# Side-chain choices in a minibinder against a monooxygenase

The binder covers a patch of an alphaproteobacterial monooxygenase where helices, strands and loops meet, presenting aromatic rings, aliphatic side chains and stretches of exposed backbone.

Target sequence: MSGFYVLAVPEFASLIDAAIKSGASKVHPRRGYYQLVEFDSEIEIWRRDTHMNEAVWYGCLTGGLDGKIAHFDADRLKLVATNEPILGAASA

Starting minibinder: GEEFLEILREYPPDDPDIIVPVRLVVAERKDPGFKRAAAEVLKEMRGESRPQQVRNSLIVALKLLGEPGELRELLRVYAAENQLARAILSN

In silico complex, binder last:
């Protein structure tokens, strides 16, 4: 199982929706200030699908993750499972 | 300035008013000195005294402030231990 923790504030509500549309395998109920979003082998989320401005977008991963960041720029977030190969990766 | 950043150093890990990086950038506009305090916190980035969420938020806030030079070099050192820092620096 891999996943990332989304801060449950209004700025990130659309990220949850975009993650579901992008194939998240499970979205957990809020626990404290976070919701865990699970994915199987990978998930790719485009900022344009979240309608977030770039500044808010870069906050998508501040809650941490169980997985590896394959790509994260102003346009796109790609995460892969911890048991998948990834070039030069180390946990955050 | 310093009072806000002292609170940030002792911050509970999940207060949403402080851990959204845009709010930290707004705080810098009101309290000059955030960059220096953030750099000092980042120097202590052995995973010891600060919650991961606070460190992650500082990394993103510093990226958004567009801080080049020595602060970028500090983030490069931290990137060996933090994949978010590494991903952000490659942009």

All structures and outcomes here come from computation, not experiment. Each variant is compared with the reference, the best design so far.

## Aspartate in place of Ile19, leucine in place of Arg46

Together, aspartate at 19 and leucine at 46 seem to help predicted binding greatly. Ile19 only grazes the target's Leu7 and Tyr34, whereas Asp19 settles against Leu7. The binder also gains contacts with target Tyr33, Glu11 and the Val56 backbone. Position 46 makes no lasting contact either way, but neither mutation can be credited alone. Both enter the reference.

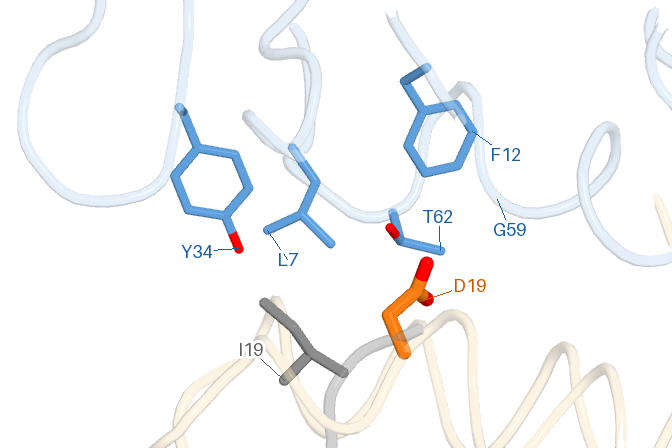
Aspartate (orange) in place of Ile19 (gray), with target Leu7 and Tyr34 (blue). Throughout, dashed lines are the polar contacts of just the one model drawn; a bond that most other predictions lack is treated as absent in the text.

## Serine in place of Arg23

Relative to the reference, serine at 23 leaves the modelled interaction about as strong. Arginine's hydrogen bonds to the target backbone at Ala55 and Val56 give way to packing against Ala55. Binder Leu24 now meets Val56, perhaps compensating. Arg23 stays.

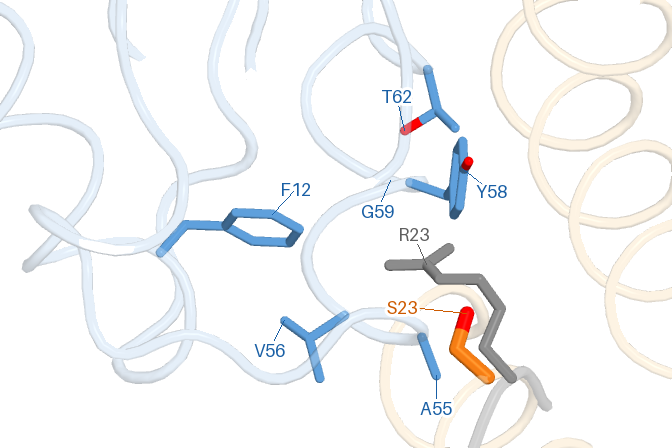
Serine in place of Arg23, with target Ala55 and Val56.

## Aspartate in place of Gln83

Incorporating aspartate at 83 is predicted to reduce affinity sharply. Gln83 hydrogen-bonds to the target backbone at Gly67 and Ile69. The variant cannot be placed reliably, but aspartate, shorter and lacking an amide donor, probably cannot reproduce those bonds.

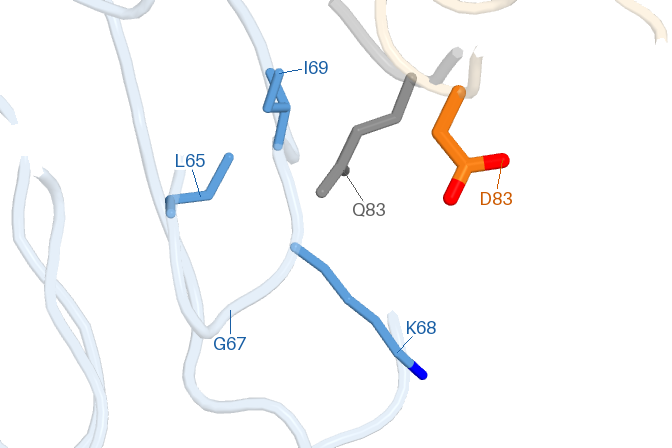
Aspartate in place of Gln83, overlaid on the reference pose, with target Gly67 and Ile69.

## Phenylalanine in place of Leu64

Should the binder carry phenylalanine at 64, its affinity is expected to rise. The ring keeps leucine's contacts with target Ala55 and Tyr58 and adds Glu54, plausibly covering this helix more fully. Elsewhere, binder Asp15 gains a hydrogen bond to target Tyr33, while binder Val20 and Arg23 pack against target Val9 and Glu11, respectively. This variant becomes the reference.

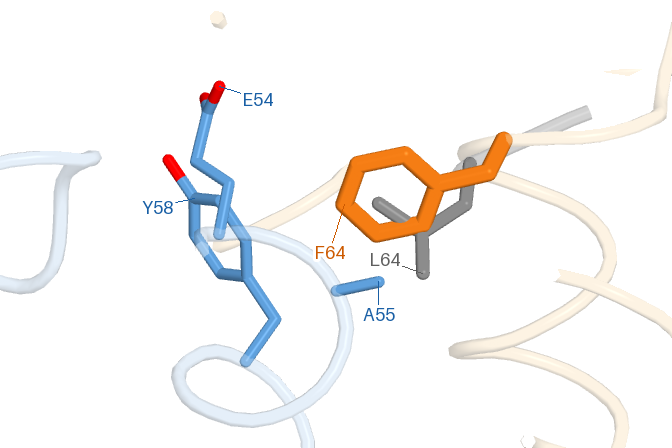
Phenylalanine in place of Leu64, with target Glu54, Ala55 and Tyr58.

## Methionine in place of Gln53

Methionine at 53 seems to hurt predicted binding. Glutamine lies against target Tyr34 and Gly63, but methionine keeps only Tyr34, suggesting that the polar amide fits better beside the Gly63 loop.

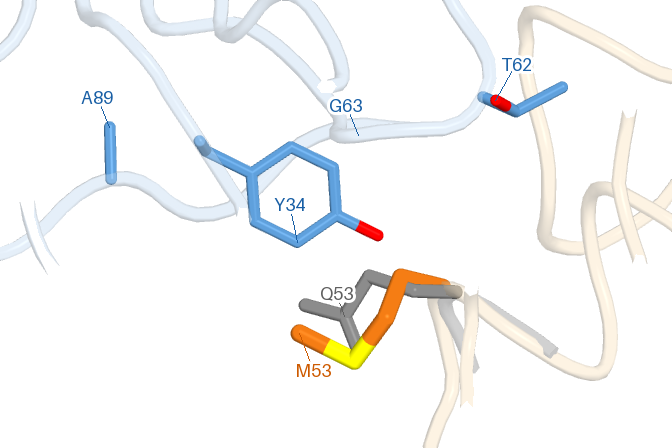
Methionine in place of Gln53, with target Tyr34 and Gly63.

## Histidine in place of Asp19, glutamate in place of Arg23

Relative to the reference, histidine at 19 with glutamate at 23 makes the modelled interaction much weaker. Position 19 shifts from target Leu7 to Thr62. Glu23 hydrogen-bonds to target Asn53, but the salt bridge from Arg23 to target Glu11 disappears. Since serine was tolerated in an earlier reference, the negative charge or the histidine may matter more than losing arginine.

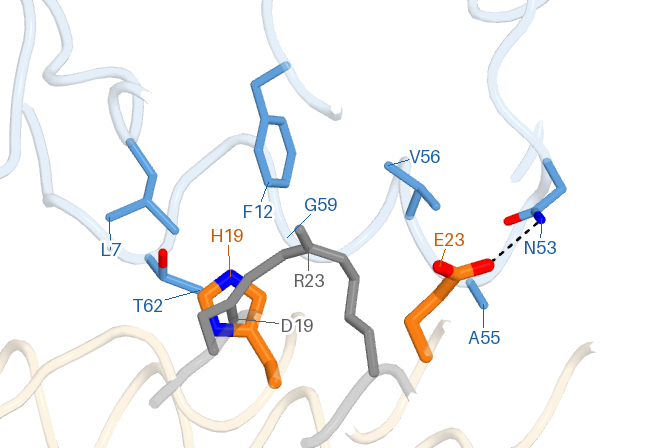
Histidine and glutamate in place of Asp19 and Arg23, with target Leu7, Asn53 and Thr62.

## Threonine in place of Gln52, arginine in place of Gln83

Incorporating threonine at 52 and arginine at 83 is expected to reduce affinity greatly. No dependable bound structure emerges. Gln52 has no stable target contact, so disruption of Gln83's hydrogen bonds is the likelier cause, though the pair leaves this unproven.

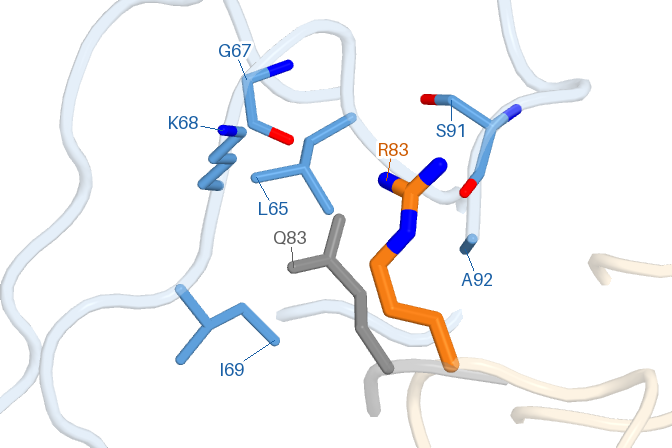
Arginine in place of Gln83, overlaid on the reference pose, with target Gly67, Lys68 and Ile69.

## Isoleucine in place of Phe64

Should the binder carry isoleucine at 64, its computed affinity falls. Like leucine, isoleucine touches target Ala55 and Tyr58 but misses Glu54, supporting the inference that the ring's reach matters.

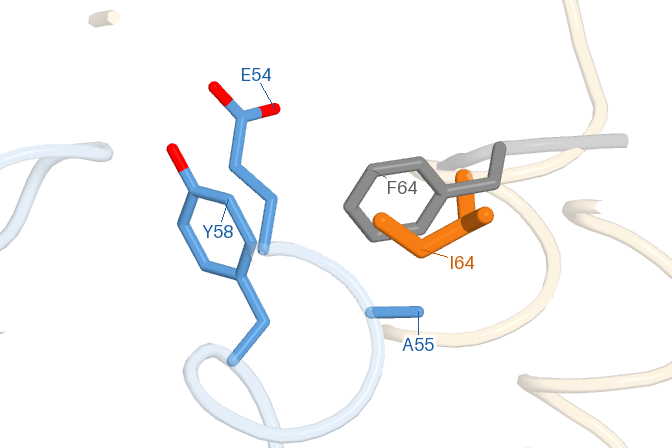
Isoleucine in place of Phe64, with target Glu54, Ala55 and Tyr58.

## Tyrosine in place of Asp15

Tyrosine at 15 appears to hurt predicted binding severely. This loop residue still touches target Tyr33 but no longer hydrogen-bonds to it, and binder Arg23 loses its salt bridge. A compact carboxylate may help hold this region in register.

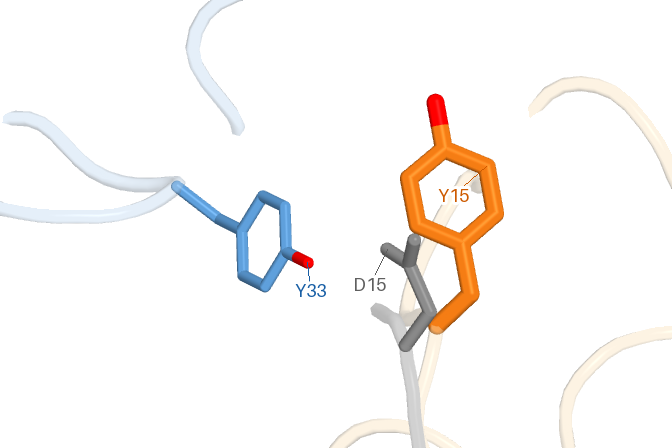
Tyrosine in place of Asp15, with target Tyr33.

## Leucine in place of Ile88

Compared with the reference, leucine at 88 makes the modelled interaction weaker. Isoleucine spans target Tyr58 and Phe72, whereas leucine meets only Tyr58. The side chains are isomers, so the position of the branch probably decides the fit.

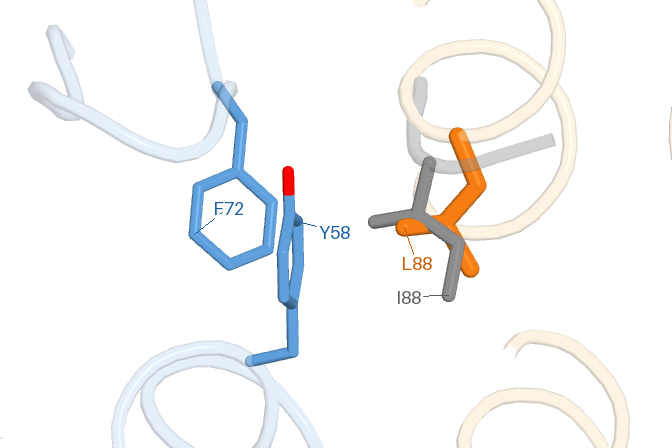
Leucine in place of Ile88, with target Tyr58 and Phe72.

## Methionine in place of both Gln52 and Asn91

Incorporating methionines at 52 and 91 is predicted to reduce affinity steeply. Neither position engages the target consistently in the reference. Met52 now brushes target Gly63 and Gly64, and Met91 rests on target Tyr58. These contacts do not explain the loss.

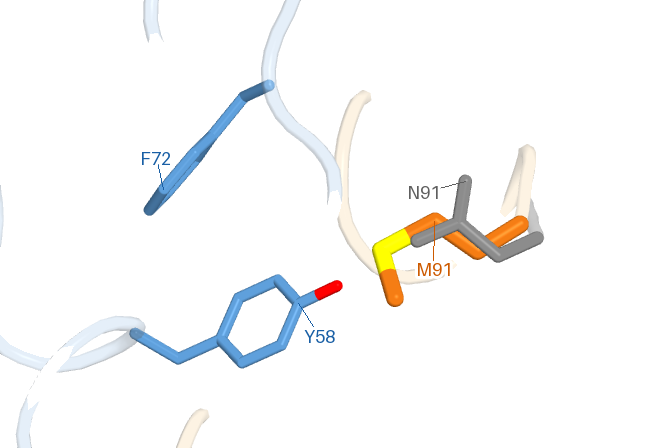
Methionine in place of Asn91, with target Tyr58 and Phe72.

## Arginine in place of Asp15, phenylalanine in place of Leu84

Should the binder carry arginine at 15 and phenylalanine at 84, its expected affinity falls a long way. Arg15 lacks aspartate's hydrogen bond to target Tyr33. Phe84 keeps leucine's contacts with target Leu61 and Phe72 and adds Thr62. The lost bond, crowding by the ring, or both could be responsible.

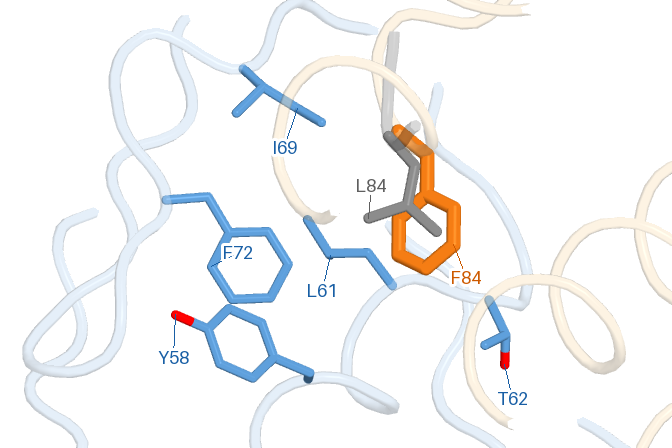
Phenylalanine in place of Leu84, with target Leu61, Thr62 and Phe72.

## Phenylalanine in place of Gln52, valine in place of Ile88

Phenylalanine at 52 with valine at 88 seems to hurt predicted binding badly, and the binder's placement becomes uncertain. Valine may be too short to span target Tyr58 and Phe72 as isoleucine does, although the new ring at 52 could also contribute.

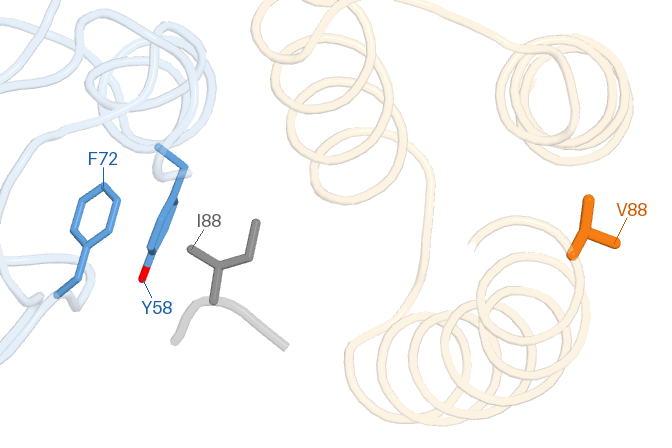
Valine in place of Ile88, overlaid on the reference pose, with target Tyr58 and Phe72.

## Tyrosine in place of Pro16, valine in place of Asn91

Relative to the reference, tyrosine at 16 with valine at 91 makes the computed interaction far weaker. Proline nestles against target Tyr33 and Tyr34, but tyrosine retains only Tyr33, while Val91 picks up target Asp73. Losing proline's rigid fit is a plausible cause, but the mutations are not tested separately.

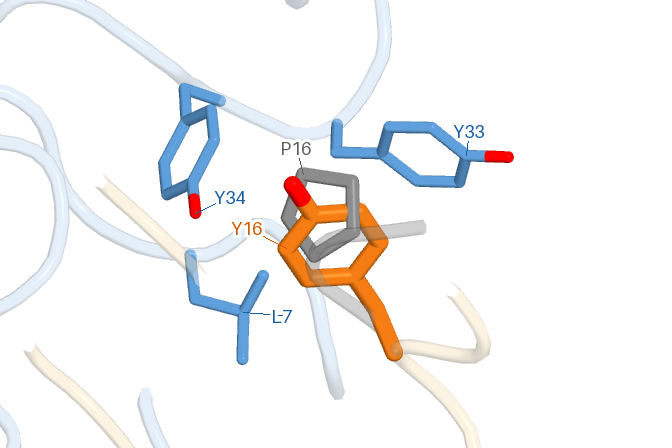
Tyrosine in place of Pro16, with target Tyr33 and Tyr34.

## Methionine in place of Gln52, tyrosine in place of Leu84

Incorporating methionine at 52 and tyrosine at 84 is expected to cut affinity drastically, and yields no trustworthy complex. A larger, hydroxyl-bearing side chain may fit poorly where leucine meets target Leu61 and Phe72. Met52, also present in another poorly ranked variant, may share the blame.

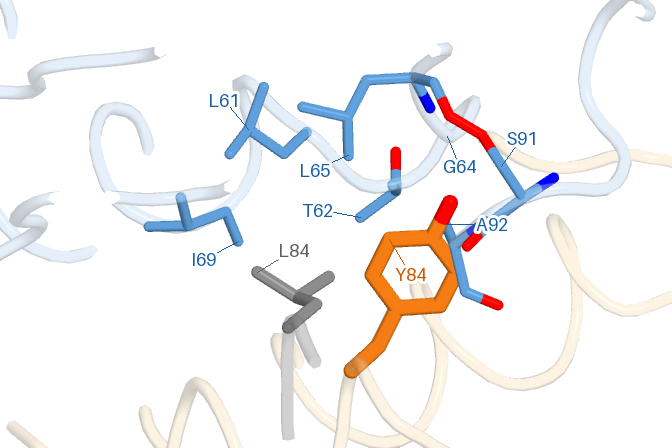
Tyrosine in place of Leu84, overlaid on the reference pose, with target Leu61, Thr62 and Ile69.

## Serine in place of Asn56

Should the binder carry serine at 56, its predicted affinity falls sharply. Asn56 lies against target Thr62 and hydrogen-bonds to its backbone. The variant's bound geometry is unresolved, but serine is probably too short to make that bond.

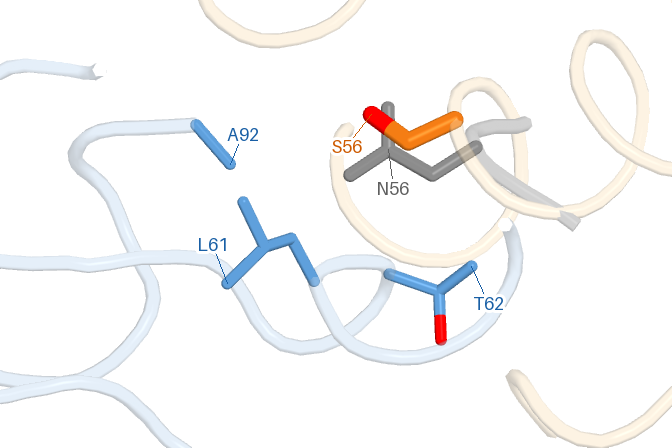
Serine in place of Asn56, overlaid on the reference pose, with target Leu61 and Thr62.

## What the target asks of a binder

The best design carries aspartate in place of Ile19, leucine in place of Arg46 and phenylalanine in place of Leu64, and is predicted to bind far better than the start.

Its sequence: GEEFLEILREYPPDDPDIDVPVRLVVAERKDPGFKRAAAEVLKEMLGESRPQQVRNSLIVALKFLGEPGELRELLRVYAAENQLARAILSN

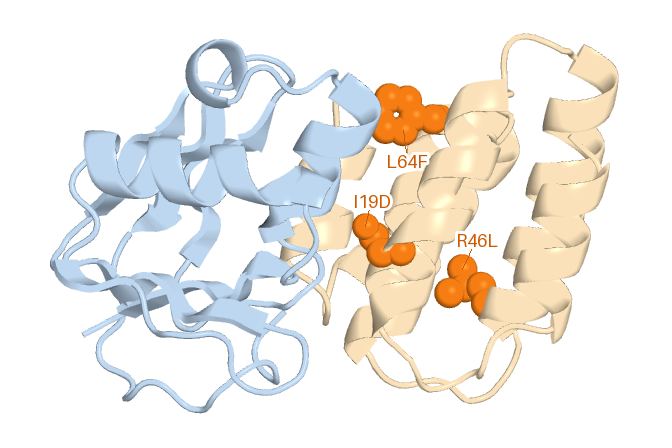
The final complex, with the target pale blue, the binder pale orange and the mutated side chains as orange spheres.

The predictions favor a binder that pairs polar anchors with closely fitted hydrophobic packing. The amides of Asn56 and Gln83 bond to the target's backbone, and the carboxylate of Asp15 bonds to target Tyr33, with compact Pro16 alongside. Around target Tyr58 and Phe72, the models prefer phenylalanine to leucine or isoleucine at binder position 64, and isoleucine to leucine at 88. Glutamine is preferred to methionine at 53. Support for the binder's Pro16, Asp19, Leu46 and Leu84 comes only from paired mutations.

The predictions argue against shortening the amide anchors or putting bulk at 15 and, less certainly, against aromatic rings at 84 or an acid at 23. Every pair that alters Gln52 also fares poorly, so a position without target contacts should not be assumed free to change.